# Reading a minibinder interface on a DUF5666 protein

The target, a DUF5666 domain-containing protein from Prauserella, offers a surface of strands and loops bordered by a short helical stretch near its N-terminus. An 84-residue minibinder covers this surface with the first two of its three helices. All structures and binding outcomes here come from computational prediction, not measurement.

Target sequence: MGFLGRLFGNKASAQPAGPAGVTRAGAEVIRVEDTHVISGVGVTVTGPLTLPVHVGENLDVSQDGKQRSLRVTGILVDQQQVDSAVPGTKVAMMLSSPQLGTI

Starting binder: MNKKNKAESYLGIIRLIFNQLKKDPEVSPEEAEKLMKDIIEGFIEELKKEAPPEEVEKFKKRVEKEFEEFLEELKKLKKKKKKQ

Here is the predicted structure of the unmutated complex.
């Protein structure tokens, strides 16, 4: 079964989505300005950080009344990929499902 | 913000997706191609609503080049036969 088999039945797309909330233990991590759902890949959020973030950490993402724990798989600052960013920095970050054994 | 350009933001997101797909051992080049064509089309449709045609054309050309490079790189990575 290929990668798309997990999402087969919906077309792959990058679409604007309703506002997402991104938190760590209930605290806002990023003031989200834009959200895109990338079918088969994850969710991207853009905006200024309110807490520091690192690639590899898990964050709580709420969208349309549904909350998921997603892993930060990439961070962009000014078109450059970085491993971490500090509060106040405007970023784009990719949040994807972690490999699951227990959720 | 003067650096906030939708075309540049979308290209950055596409690059994040490329990197994630290259890391995923379960993704074939054929699956990645089909996925990314749909994703790129979606970003083009959004950009058309917000940017002049000249900016859209520049975005399409840039993305097409990076997409071709991505696919070539991915095919080389996947020819290592990680799964039989």
């Amino acid at each position: 079964m290929g990668f798309l088999g997990r999402l087969f039945g919906n077309k792959a797309s990058a679409q604007p989505a309703g506002p997402a909330g991104v938190t760590r233990a209930g605290a806002e991590v990023i003031r989200v300005e834009d959200t895109h759902v990338i079918s088969g890949v994850g969710v991207t959020v853009t905006g200024p950080l309110t807490l520091p973030v690192h690639v590899g950490e898990n964050l709580d993402v709420s969208q349309d009344g549904k909350q998921r724990s997603l892993r930060v798989t990439g961070i962009l600052v000014d078109q450059q990929q970085v491993d971490s960013a500090v509060p106040g920095t405007k970023v784009a970050m990719m949040l994807s499902s972690p490999q699951l054994g227990t959720i | 913000m003067n650096k906030k350009n939708k075309a540049e933001s979308y290209l950055g997101i596409i690059r994040l997706i490329f990197n994630q797909l290259k890391k995923d051992p379960e993704v074939s080049p054929e699956e990645a191609e089909k996925l990314m064509k749909d994703i790129i089309e979606g970003f083009i449709e959004e950009l058309k609503k917000e940017a002049p045609p000249e900016e859209v054309e520049k975005f399409k050309k840039r993305v097409e080049k990076e997409f071709e490079e991505f696919l070539e790189e991915l095919k080389k990575l996947k020819k290592k036969k990680k799964k039989q």

Each variant is built on the running best, initially the starting binder, and compared with it. Substitutions always refer to the binder.

## G12A

We evaluate G12A, and this binder is predicted to bind more strongly than the running best. In helix 1, glycine only grazes target L76 and Q79; alanine also brushes target A92. Its methyl group may fill a little space while steadying the helix. Other contacts shift too, with binder L16 reaching target M93. G12A is carried forward.

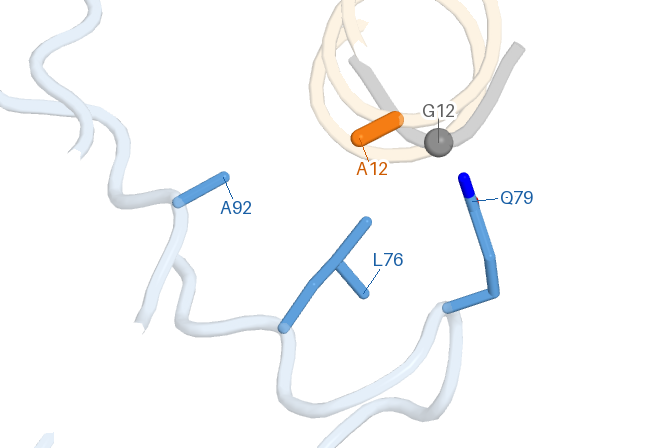
G12A beside target L76, Q79 and A92, with the old side chain gray, the new one orange and target residues blue. Each close-up shows one of several predicted models, with close polar atoms joined by dashes; only those that persist from model to model count as bonds in the text.

## N19D

Once N19D is introduced, predicted binding becomes far weaker. Binder N19, in helix 1, hydrogen bonds to target Q81, whereas aspartate merely rests against it. Binder Q20 also loses its bond to the backbone of target V41. Aspartate has asparagine's shape but adds a charge and cannot donate a side-chain hydrogen bond, which may explain the drop. N19 stays.

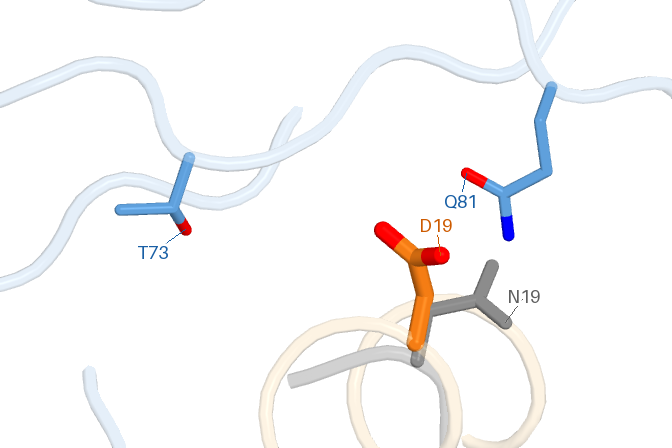
N19D with target T73 and Q81.

## F67L

Carrying F67L, the binder forms a predicted interaction that roughly matches that of the running best. Neither side chain at this helix 3 position keeps contact with the target, so the interface plausibly has little stake in the choice. F67 stays.

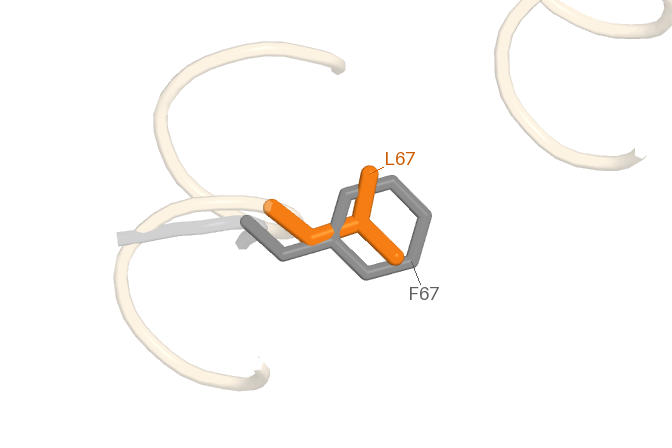
F67L, with no target residue close enough to draw.

## S9T+K83A

With S9T+K83A, the binder is expected to bind more strongly than the running best. In helix 1, serine has no lasting target contact, while threonine, one methyl group larger, lightly touches target D34, H36 and T46. Position 83, in helix 3, makes no steady contact before or after. The new contacts are faint and the substitutions arrive together, so neither can be credited alone. Both are carried forward.

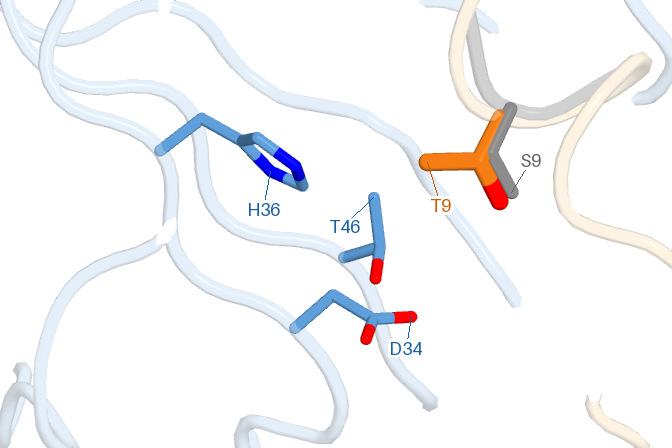
S9T with target D34, H36 and T46.

## N19D on the updated binder

Introducing N19D here makes a far weaker binder in the model. The hydrogen bond to target Q81 again gives way to simple packing, and this time binder Q20 loses its bond to target S96. The same result in two backgrounds suggests that the amide at position 19 matters. N19 stays.

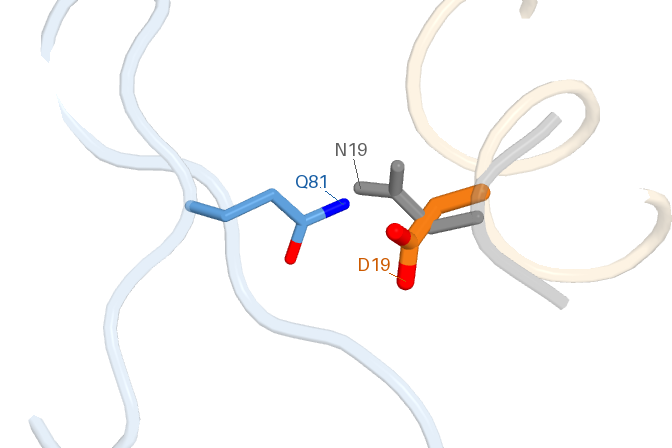
N19D with target Q81.

## L16F+Q20N

Carrying L16F+Q20N, the binder has a far weaker predicted interaction than the running best. In helix 1, L16 nestles among target G74, I75, L76, A92, M93 and M94, and Q20 hydrogen bonds to target T73 and S96. The variant cannot be placed reliably on the target, so its contacts are unknown. Phenylalanine may crowd the site, asparagine may be too short, or both. Neither is kept.

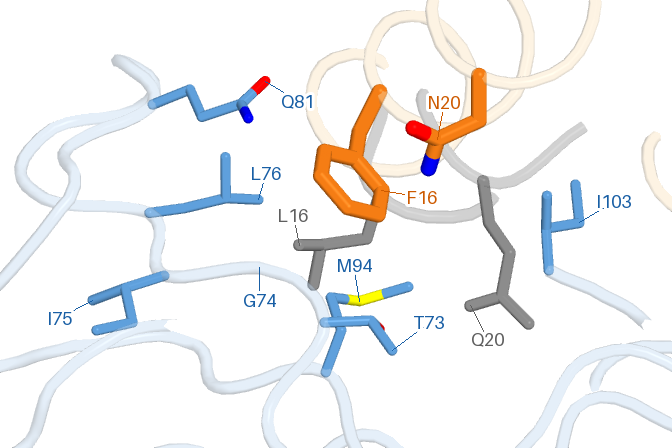
L16F+Q20N with target T73, G74, I75, L76, Q81, M94 and I103.

## I17L+E26Q

Evaluated next, I17L+E26Q is predicted to bind about as strongly as the running best. Leucine in helix 1 preserves isoleucine's contacts with target I38 and V41 and adds M94, as suits a similarly sized hydrophobic residue. In the binder's loop, E26 lies against target F3, while glutamine only skims target G101. Both may be tolerated, or their effects may cancel. Neither is kept.

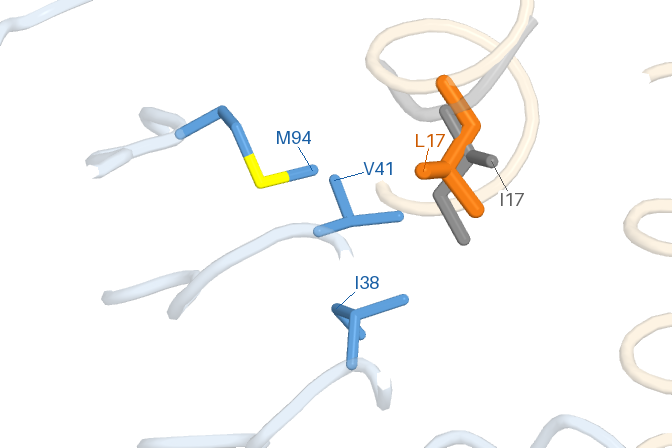
I17L with target I38, V41 and M94.

## N19Y+D24F

Once N19Y+D24F is introduced, computed binding is far weaker. Tyrosine leans on target Q81 without asparagine's hydrogen bond, and binder Q20 loses its bond to target S96. At loop position 24, a glancing approach to target F3 and L100 becomes packing against L100. The loss at position 19 echoes N19D, although D24F may share responsibility. Both are dropped.

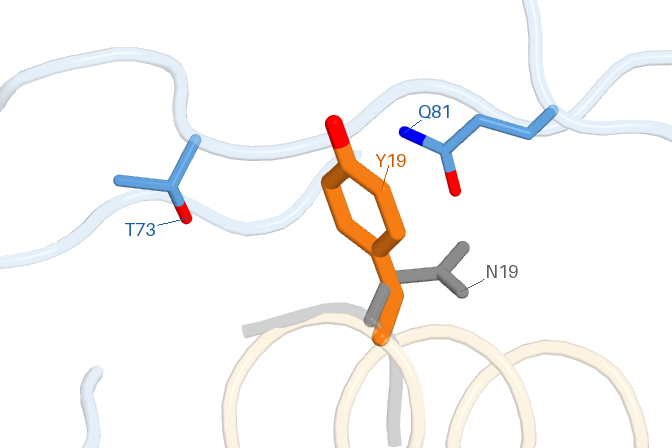
N19Y with target T73 and Q81.

## E26F

With E26F, the modelled interaction is about equal to that of the running best. One might expect two aromatic rings to pack well, but the new phenylalanine only brushes target F3, which glutamate lay against. Hydrophobicity seems to offer little without close contact. E26 stays.

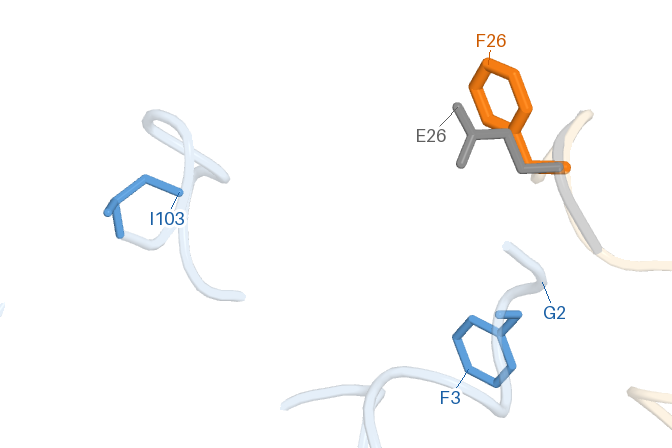
E26F with target G2, F3 and I103.

## D38N

We evaluate D38N, and this binder is predicted to bind more weakly than the running best. Binder D38, in helix 2, packs against target K11 and A12 and hydrogen bonds to the A12 backbone. Asparagine retains only a light touch on K11. Losing that bond, or the negative charge beside a lysine, could account for the decline. D38 stays.

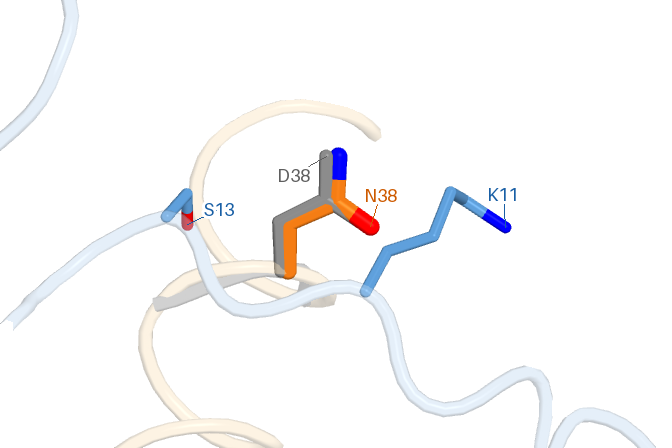
D38N with target K11 and S13, the old binder overlaid on the new pose.

## L11I+E26M

After L11I+E26M, the binder is predicted to be neither appreciably tighter nor weaker. Isoleucine in helix 1 packs against target Q79 as leucine does, though binder R15 loses a hydrogen bond to that residue. Methionine at position 26 makes only marginal contact with target F3, again suggesting a permissive loop position. Neither is kept.

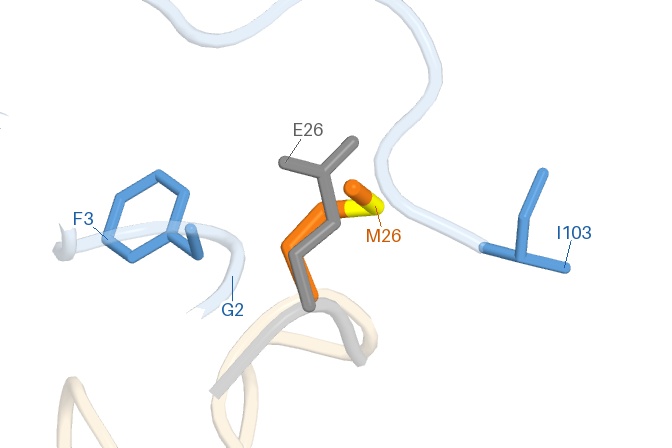
E26M with target G2, F3 and I103.

## L35F

Carrying L35F, the binder forms a predicted interaction stronger than that of the running best. Leucine in helix 2 contacts target F8 and A12. Phenylalanine gives up F8 but reaches target F3, L4, L7, A12, I38 and V41. The broad ring appears to fill a hydrophobic hollow between the target's N-terminal helix and its strands. Binder D24 also gains a salt bridge to target R6, while binder D38 loses its bond to the target A12 backbone. L35F is carried forward.

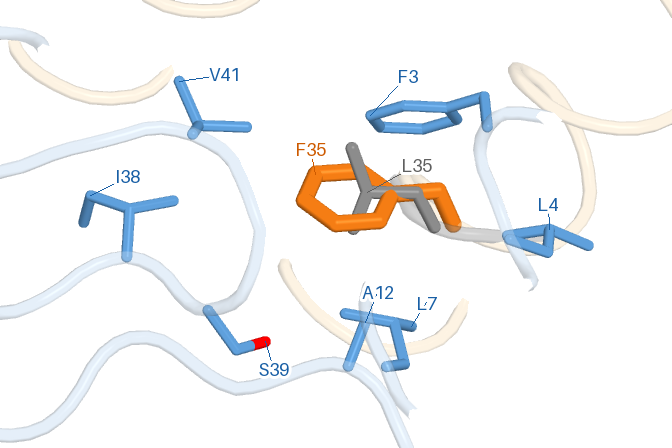
L35F with target F3, L4, L7, A12, I38, S39 and V41.

## D38N+I39T

On evaluation, D38N+I39T is expected to bind far more weakly than the running best. In helix 2, residue 38 trades packing on target K11 and A12 for a hydrogen bond to the target N10 backbone. Binder I39 spans target A12, S13 and A14, whereas threonine keeps only A12, bonding to its backbone. The pose shifts, and binder I17 loses target I38. The new hydrogen bonds apparently cannot make up for lost packing. Neither substitution is kept.

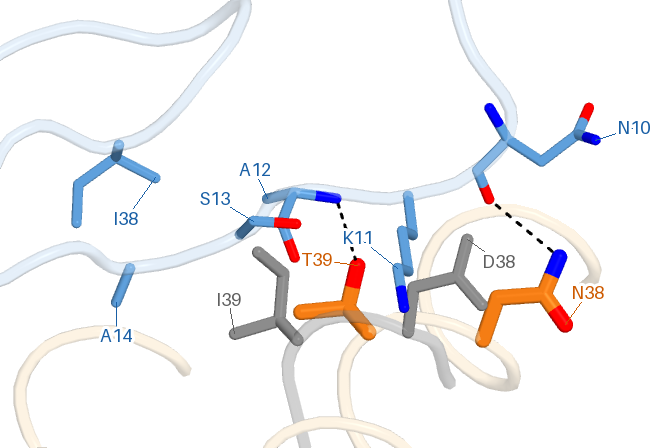
D38N+I39T with target N10, K11, A12, S13, A14 and I38.

## K34R

Once K34R is introduced, predicted binding is essentially unchanged. Both long, positively charged side chains pack from helix 2 against target L4, so the exchange seems to preserve what this position supplies. K34 stays.

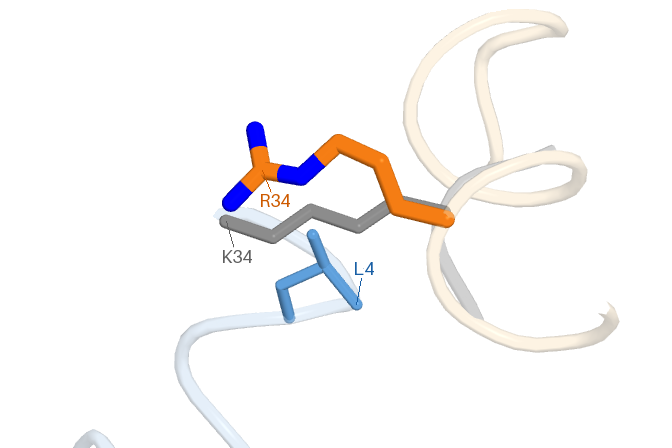
K34R with target L4.

## I39L

With I39L, the computed interaction is far weaker than that of the running best. Leucine keeps target S13 and A14 but loses A12, and binder D24 and E26 lose their salt bridges to target R6. Leucine branches farther from the backbone than isoleucine, so a poorer fit may disturb the wider interface. The small local change does not fully explain so large a drop. I39 stays.

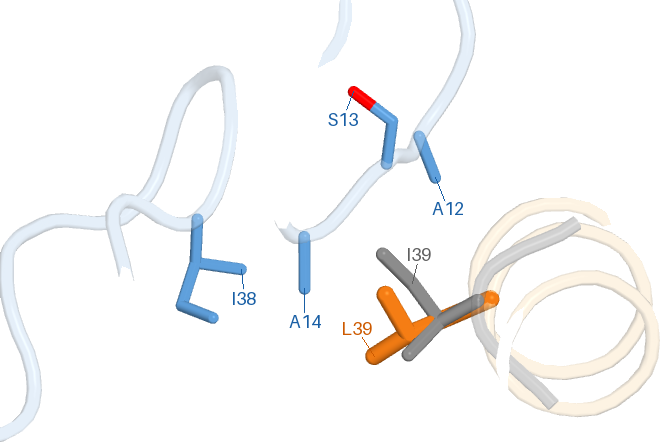
I39L with target A12, S13, A14 and I38.

## D38N on the updated binder

Evaluated in this background, D38N is predicted to bind more weakly than the running best. Asparagine keeps target A12 but loses K11, and binder F35 loses target L4. Here aspartate has no backbone hydrogen bond to give up, so its charge near target K11 better explains both results with D38N alone. D38 stays.

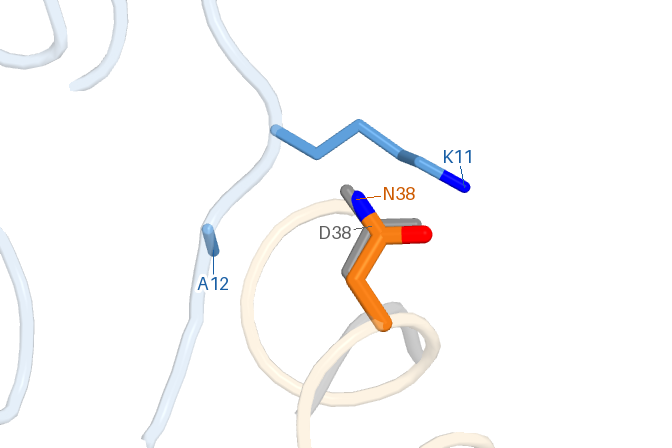
D38N with target K11 and A12.

## What the target wants

The overall best design carries S9T+G12A+L35F+K83A. It has a confidently modelled interface and is predicted to bind far more strongly than the starting binder.

Final binder: MNKKNKAETYLAIIRLIFNQLKKDPEVSPEEAEKFMKDIIEGFIEELKKEAPPEEVEKFKKRVEKEFEEFLEELKKLKKKKKAQ

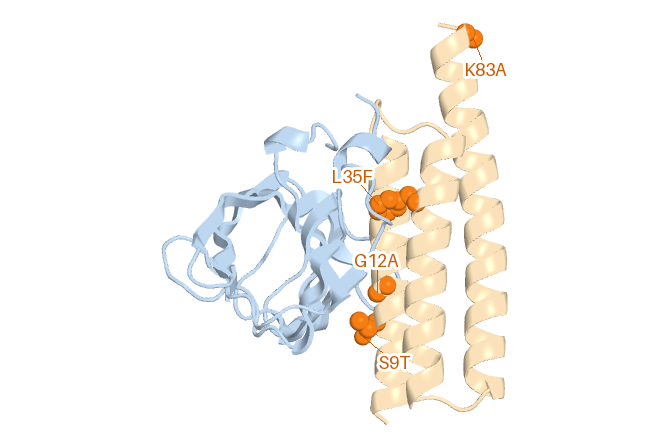
The final complex, with the target pale blue, the binder pale orange and side chains that differ from the start as orange spheres.

On helix 1, the predictions favor alanine over glycine at position 12 and asparagine at 19 to hydrogen bond with target Q81. They support keeping L16 against the target's strands and Q20 within reach of target T73 and S96, though these were changed only together. T9 is favored only as tested, alongside A83.

On helix 2, they favor phenylalanine at 35 for the hydrophobic patch around target F3, L7 and I38, aspartate at 38 beside target K11, and isoleucine at 39 along target A12 to A14. Binder positions 26, 34 and 67 appear more forgiving. The predictions argue against losing the amide at 19, neutralizing 38, reshaping 39, or combining a bulkier residue at 16 with a shorter one at 20.